User: My target is RsmD, a 16S rRNA (guanine-N2) methyltransferase from unclassified Betaproteobacteria, and my binder is a nanobody.

Target sequence: MVRIIAGRWKRKQLIVLDKKNLRPTPSKIRETLFNWLTLRLDLSSALVLDLFCGSGALGIEAASRGAKQVNFIDSDQKVVDQLNYFIEGLGNPKNIKTYCKEAIEWLKLNQNAKFDLVFLDPPFESSLITETLPILYNQVNYNGYIYVEYDKEMNSLFDSIGFEVVRVGKSGAVRYCLITKK

Starting nanobody: QVQLQESGGGLVQAGGSLRLSCAASGRPILLLVVGWFRQAPGKEREFVAAILPVLGTTKYVDSVKGRFTISRDNSKNTVYLEMNSLKPEDTAVYYCGARNLTFDLIERPSEADYWGQGTQVTVSS

This is the structural model for those sequences.
């Protein structure tokens, strides 16, 4: 169970499927992230992408706090169905869209879309950060941000693509950061 | 401004090997689609091999499959063409061509926006 921290859906509960690879971002990390964003991004004008959305904790938090639009992507139909069920309970807000699709395929089909905030939290054992981050360089606006969760040092990758680290945090084995275009 | 510099060409006997380098500046190769092309005397520039940085996808012209390998080193901002079992018909000026990252390989010279100056490969029999 994951609670929305702030905004119009404060205290609403997201149901987390009991699946091996589903690991929702803890509320303390989500709170830290949105504190980082308060000084950097006007959510009310922000186009947001939750690219490996899982339970949707990050994207729903952004939407609850007033994001202009949030797109949720996950390749697992059961995950998307559960998220859609939750969104229906919110009254099907028009600024939320969900897609059951592989992340890279979705980005290809939507290659002209630009975003102000991207949540990038794929499974830790995958190469999906390395595969998606160069694509996202072209699809995140200047003055936009990418939030990345990862489990190994990636600063050289970020730098080599053209991103700089703005904030970094760590909780146990999980690393997380906010990056932007240089 | 993206600039490309080929190196590694030379004279080699048939059956030999060469490794060509395409060093990029002005933009990370992670943000480029890169291909190798070649031009023999009196012929049009033709596709040899290409690589997508995001999916690891490669493609080769049939005449070089199994003999040539395209690869990249992001830390050196360089794309390589390893050429083995060279034949006299591989003799040409080799060019790297690039464009800004898309989801498609570059397979024709018209699809590249940036070019290097070329490096001569001569394979003697």
């Amino acid at each position: 169970m994951v609670r929305i921290i702030a905004g119009r859906w404060k205290r609403k509960q997201l149901i987390v499927l009991d699946k091996k690879n589903l690991r929702p971002t803890p509320s303390k990390i989500r709170e830290t992230l949105f504190n980082w964003l308060t000084l950097r991004l006007d959510l009310s004008s922000a186009l947001v992408l939750d690219l490996f959305c899982g339970s949707g904790a990050l994207g729903i938090e952004a939407a609850s706090r007033g994001a202009k639009q949030v797109n949720f992507i996950d390749s697992d139909q059961k995950v998307v169905d559960q998220l859609n069920y939750f969104i229906e309970g919110l009254g099907n807000p028009k600024n939320i869209k969900t897609y059951c699709k592989e992340a890279i395929e979705w980005l290809k089909l939507n290659q002209n879309a630009k975003f102000d905030l991207v949540f990038l939290d794929p499974p830790f054992e995958s190469s999906l950060i390395t595969e998606t981050l160069p694509i996202l360089y072209n699809q995140v606006n200047y003055n936009g941000y990418i939030y990345v969760e990862y489990d190994k040092e990636m600063n050289s990758l970020f730098d080599s693509i053209g991103f700089e680290v703005v904030r970094v945090g760590k909780s146990g084995a999980v690393r997380y950061c906010l990056i932007t275009k240089k | 401004q993206v600039q490309l510099q080929e190196s590694g060409g030379g004279l080699v006997q048939a059956g030999g090997s060469l490794r060509l380098s395409c060093a990029a500046s002005g933009r990370p190769i992670l943000l480029l689609v890169v291909g190798w092309f070649r031009q023999a005397p009196g012929k049009e520039r033709e596709f040899v091999a290409a690589i997508l940085p995001v999916l690891g996808t490669t493609k080769y012209v049939d005449s070089v499959k199994g003999r040539f390998t395209i690869s990249r080193d992001n830390s050196k901002n360089t794309v390589y063409l390893e050429m083995n079992s060279l034949k006299p018909e591989d003799t040409a000026v080799y060019y790297c061509g690039a464009r800004n990252l898309t989801f498609d390989l570059i397979e024709r010279p018209s699809e590249a926006d940036y070019w290097g100056q070329g490096t001569q490969v001569t394979v003697s029999s």

What is the site like?

Expert: It is mostly helical, comprising target residues Ile104, Leu107, Lys108, Thr130, Glu131, Pro134, Ile135, Asn138, Leu157, Ser160 and Ile161, plus Gln111 in a loop. All structures and binding outcomes here are computed, not measured. Nanobody numbering is sequential rather than by an antibody scheme.

User: What does Leu31→Gln do in the nanobody's CDR1?

Expert: Predicted binding is reduced. Glutamine is more polar than leucine, but neither the starting design nor this variant can be placed reliably on the target, so contacts offer no explanation.

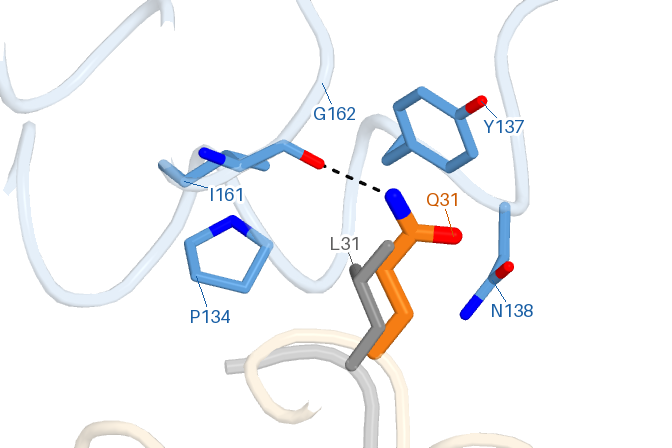
Leu31→Gln, with the old side chain gray, the new one orange, and target residues including Pro134 and Ile161 blue. Only one of the repeated predictions is pictured each time, with dashes for its possible hydrogen bonds; a bond that most other predictions lack is treated as absent in the text.

User: And Phe103→Tyr in CDR3?

Expert: This variant scores below the starting design, which remains the parent sequence. The ring gains a hydroxyl, but the pose is still too uncertain to show why that matters.

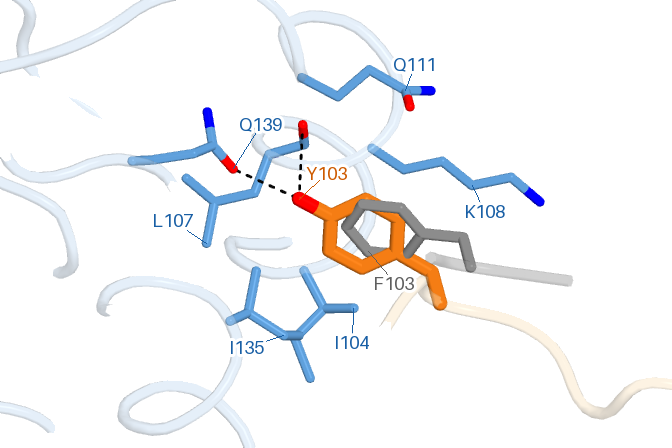
Phe103→Tyr with target Leu107, Lys108, Gln111 and Ile135.

User: What about Pro28→Ile in CDR1?

Expert: Predicted binding is improved, and the substitution is kept. A credible pose emerges, with Ile28 against target Ser160. Replacing proline may free the loop's backbone while supplying more nonpolar surface.

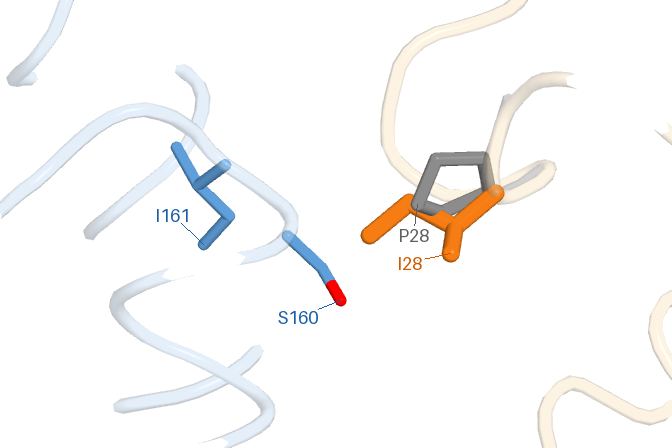
Pro28→Ile with target Ser160 and Ile161, the old binder overlaid on the new pose.

User: How does Val54→Ala in CDR2 fare?

Expert: It gives a far better predicted binder, which becomes the parent sequence. Valine touches target Ile104, Glu131 and Ile135, whereas alanine rests on Pro134. Binder Ile28 also gains target Ile161, and binder Leu55 gains Glu131 and Ile135. The smaller side chain plausibly lets other binder residues settle against the helices.

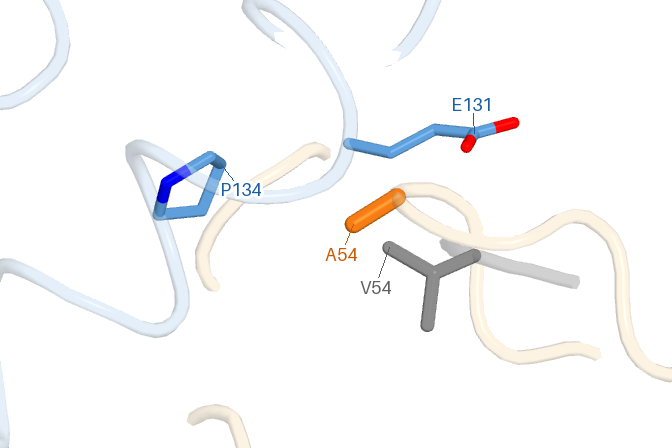
Val54→Ala with target Glu131 and Pro134, the old binder overlaid on the new pose.

User: What happens with Leu52→Ile/Leu55→Ile/Arg108→Lys?

Expert: The combination is computed to be favorable, and all three carry forward. In CDR2, Ile55 keeps leucine's contact with target Ile104 but gives up Glu131 and Ile135. Binder positions 52 in CDR2 and 108 in CDR3 have no consistent target contact before or after. The contacts do not explain the gain, and no single substitution can take the credit.

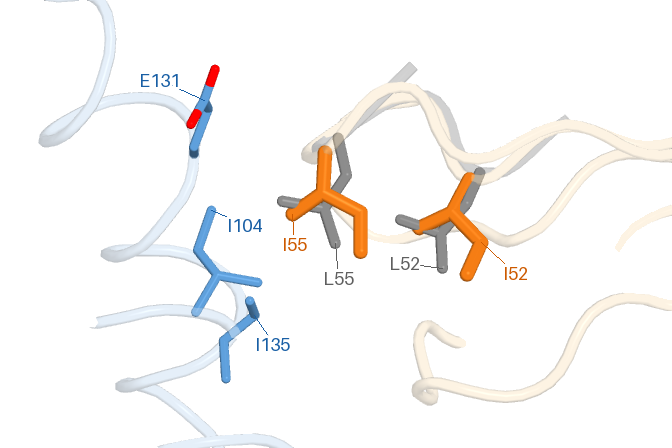
Leu55→Ile and Leu52→Ile with target Ile104, Glu131 and Ile135.

User: And Leu30→Ile/Ala54→Val/Ile55→Phe?

Expert: This scores below the parent sequence. In CDR1, Leu30 lies against target Thr130 and Pro134, while isoleucine retains only Pro134. Binder position 54 shifts from Pro134 to Glu131, and Phe55 reaches Ile135 as well as Ile104. Restoring valine may undo the earlier benefit of alanine, though the three effects cannot be separated.

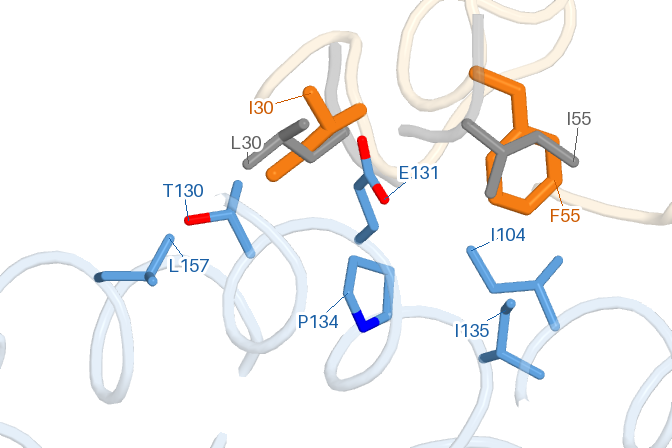
Ile55→Phe and Leu30→Ile with target Ile104, Thr130, Pro134 and Ile135.

User: What does Leu30→Tyr do alone?

Expert: Predicted binding is greatly reduced. Tyrosine keeps target Thr130 but loses Pro134. Proline's ring offers a nonpolar surface, which leucine probably fits better than a long, flat aromatic side chain does.

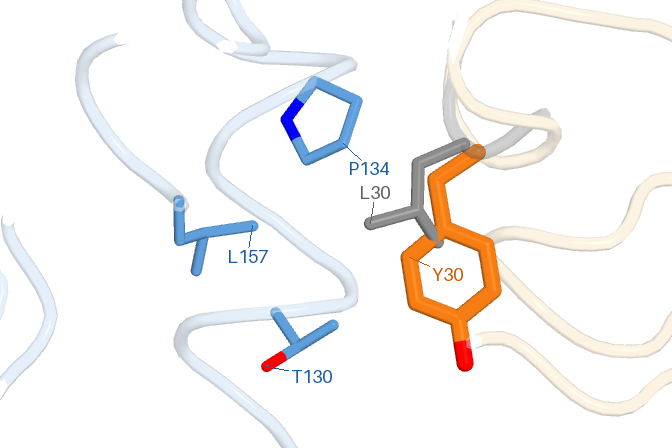
Leu30→Tyr with target Thr130, Pro134 and Leu157.

User: How about Asp104→Glu in the binder's CDR3?

Expert: Predicted binding is essentially unchanged, so aspartate stays. Neither residue touches the target consistently, and glutamate preserves the charge while adding just one methylene, which may be why it matters so little.

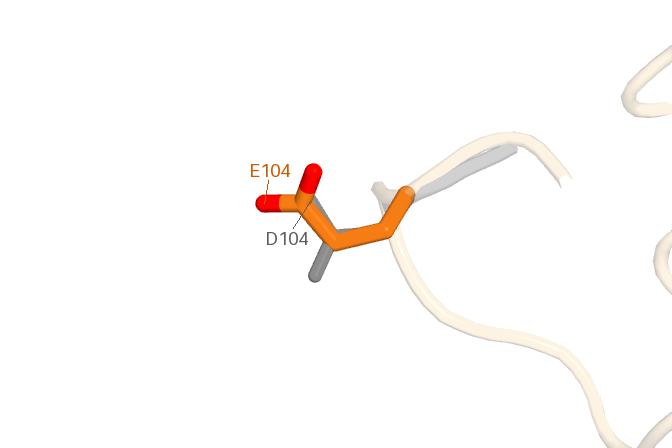
Asp104→Glu, with no target residue near enough to draw.

User: What about Leu30→Tyr/Leu101→Tyr/Phe103→His?

Expert: It is a far poorer predicted binder, with no reliable pose. In the parent sequence, CDR3's Leu101 sits on target Pro134 and Ile135, while Phe103 spans Leu107, Lys108, Gln111 and Ile135. More polar replacements may suit this largely nonpolar surface poorly, but Tyr30 is already very unfavorable alone and could account for the drop.

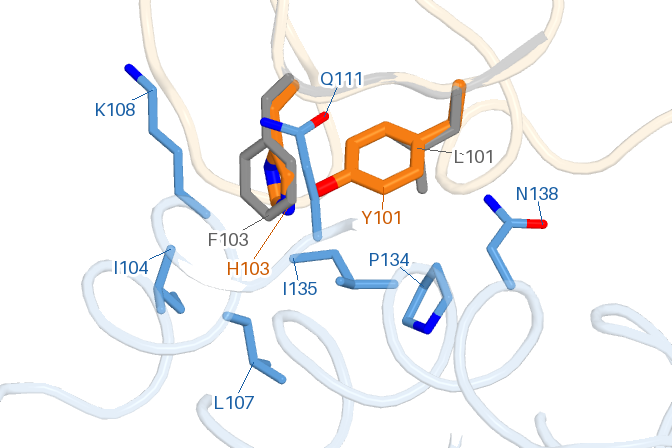
Phe103→His and Leu101→Tyr, overlaid on the parent pose, with target Leu107, Pro134 and Ile135.

User: And Leu30→Gly/Leu31→Arg/Phe103→Ser?

Expert: This is computed to be strongly unfavorable, and the binder's placement becomes uncertain. The parent's Leu31 bridges target Pro134 and Ile161, a nonpolar setting for arginine's charge. Glycine and serine also remove the bulk that Leu30 and Phe103 lay against the target. Lost hydrophobic packing is a likely cause, though each substitution's share is unknown.

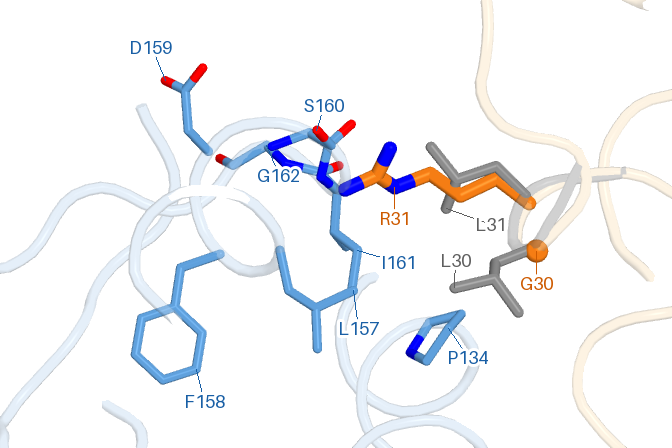
Leu31→Arg and Leu30→Gly, overlaid on the parent pose, with target Pro134, Leu157 and Ile161.

User: What does Leu101→Ile do?

Expert: It scores about level with the parent sequence and is not adopted. Packing against target Pro134 and Ile135 gives way to a backbone hydrogen bond with Asn138, so the loss and gain may roughly cancel.

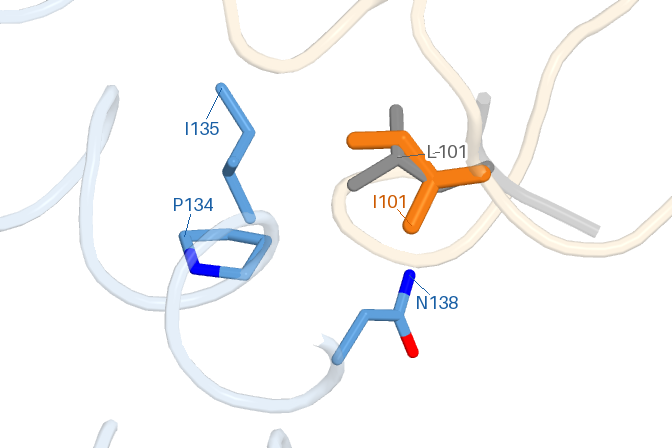
Leu101→Ile with target Pro134, Ile135 and Asn138.

User: How does Leu31→Trp compare?

Expert: It scores far below the parent sequence. Leucine nestles against target Pro134 and Ile161, but tryptophan yields no dependable pose. The indole may be too large for that space. Together with the earlier glutamine result, this suggests that both size and nonpolar character matter here.

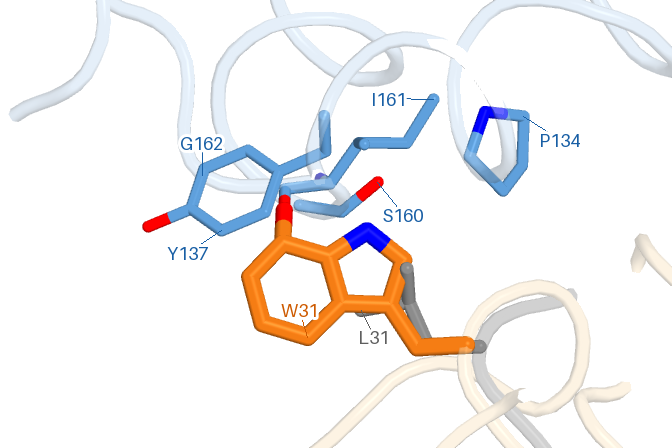
Leu31→Trp with target Pro134, Tyr137 and Ile161.

User: And Ala54→Arg?

Expert: Predicted binding is sharply reduced, and the nanobody no longer has a well-defined placement. Where alanine's methyl meets target Pro134, there is probably too little room for a long, charged side chain, even with acidic Glu131 nearby.

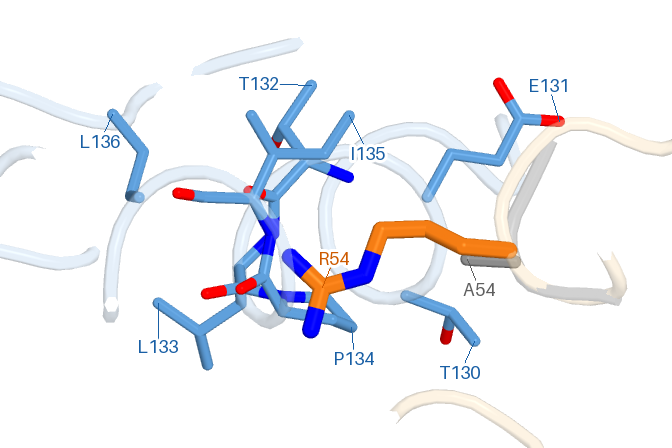
Ala54→Arg, overlaid on the parent pose, with target Glu131, Pro134 and Ile135.

User: What happens with Leu30→Met/Ala54→Val/Phe103→Leu?

Expert: The result is a poorer predicted binder. Met30 only grazes target Thr130, Pro134 and Leu157, while Val54 touches Glu131 in addition to Pro134. Leu103 keeps phenylalanine's partners and adds a backbone hydrogen bond to target Gln111, and binder Leu101 gains one to Asn138. Looser packing at 30 or extra bulk at 54 may outweigh those bonds, but Leu103's own effect is not isolated.

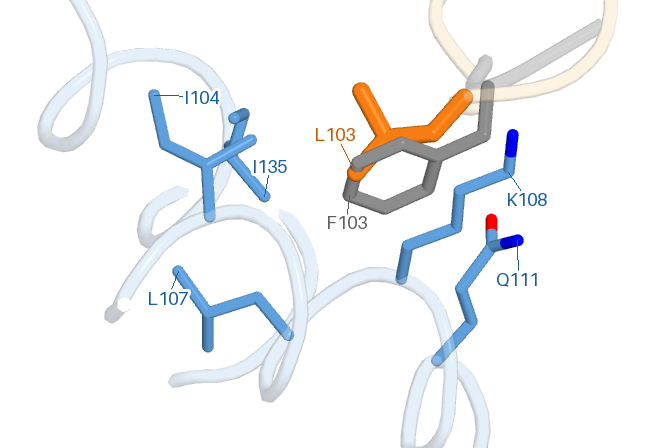
Phe103→Leu with target Leu107, Lys108, Gln111 and Ile135.

User: What about Ala54→Asp?

Expert: It is computed to be highly unfavorable, leaving no trustworthy pose. Aspartate would put a carboxylate where alanine meets target Pro134, possibly burying a charge and repelling Glu131. Since valine and arginine also score below alanine, a need for a small, uncharged residue is the simplest reading.

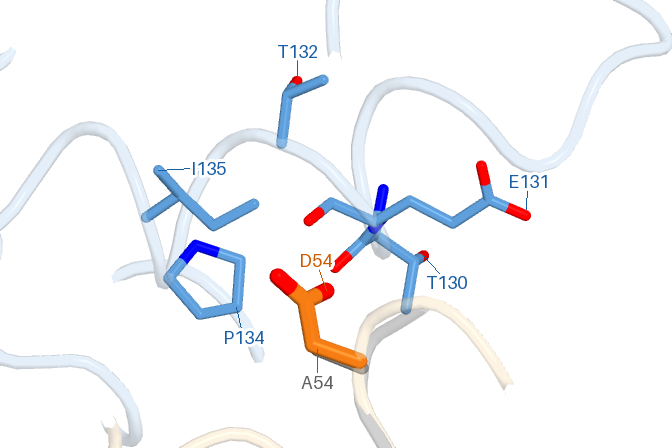
Ala54→Asp, overlaid on the parent pose, with target Glu131 and Pro134.

User: Which design is best overall, and what does this target want?

Expert: The best carries Pro28→Ile/Leu52→Ile/Val54→Ala/Leu55→Ile/Arg108→Lys. It is a far better predicted binder than the starting design, with a confidently modelled interface.

Final sequence: QVQLQESGGGLVQAGGSLRLSCAASGRIILLLVVGWFRQAPGKEREFVAAIIPAIGTTKYVDSVKGRFTISRDNSKNTVYLEMNSLKPEDTAVYYCGARNLTFDLIEKPSEADYWGQGTQVTVSS

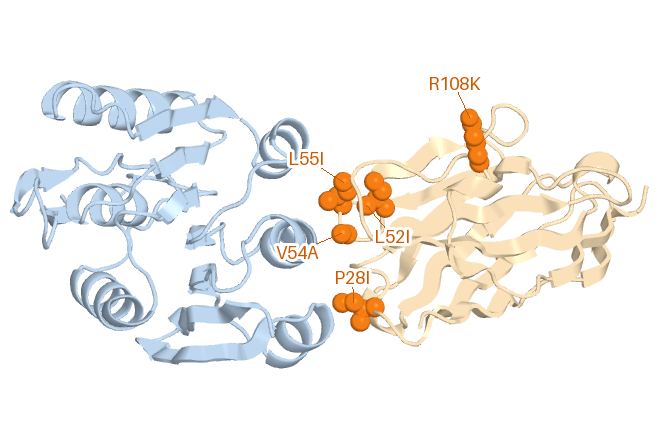
The final complex, with the target pale blue, the binder pale orange, and side chains that differ from the start as orange spheres.

The predictions favor closely fitted nonpolar side chains around target Pro134. In the binder's CDR1, that means isoleucine at 28 against Ser160 and Ile161, leucine at 30 against Thr130 and Pro134, and leucine at 31 against Pro134 and Ile161. In CDR2, they favor a small alanine at 54 on Pro134, with Ile55 reaching target Ile104. In CDR3, position 101 accepts leucine or isoleucine, and Phe103 covers Leu107, Lys108, Gln111 and Ile135.

They argue against bulk or either charge at binder position 54, tyrosine at 30 and tryptophan at 31. More tentatively, because the evidence comes from combined substitutions or uncertain poses, they also disfavor polar replacements at 31 and 103.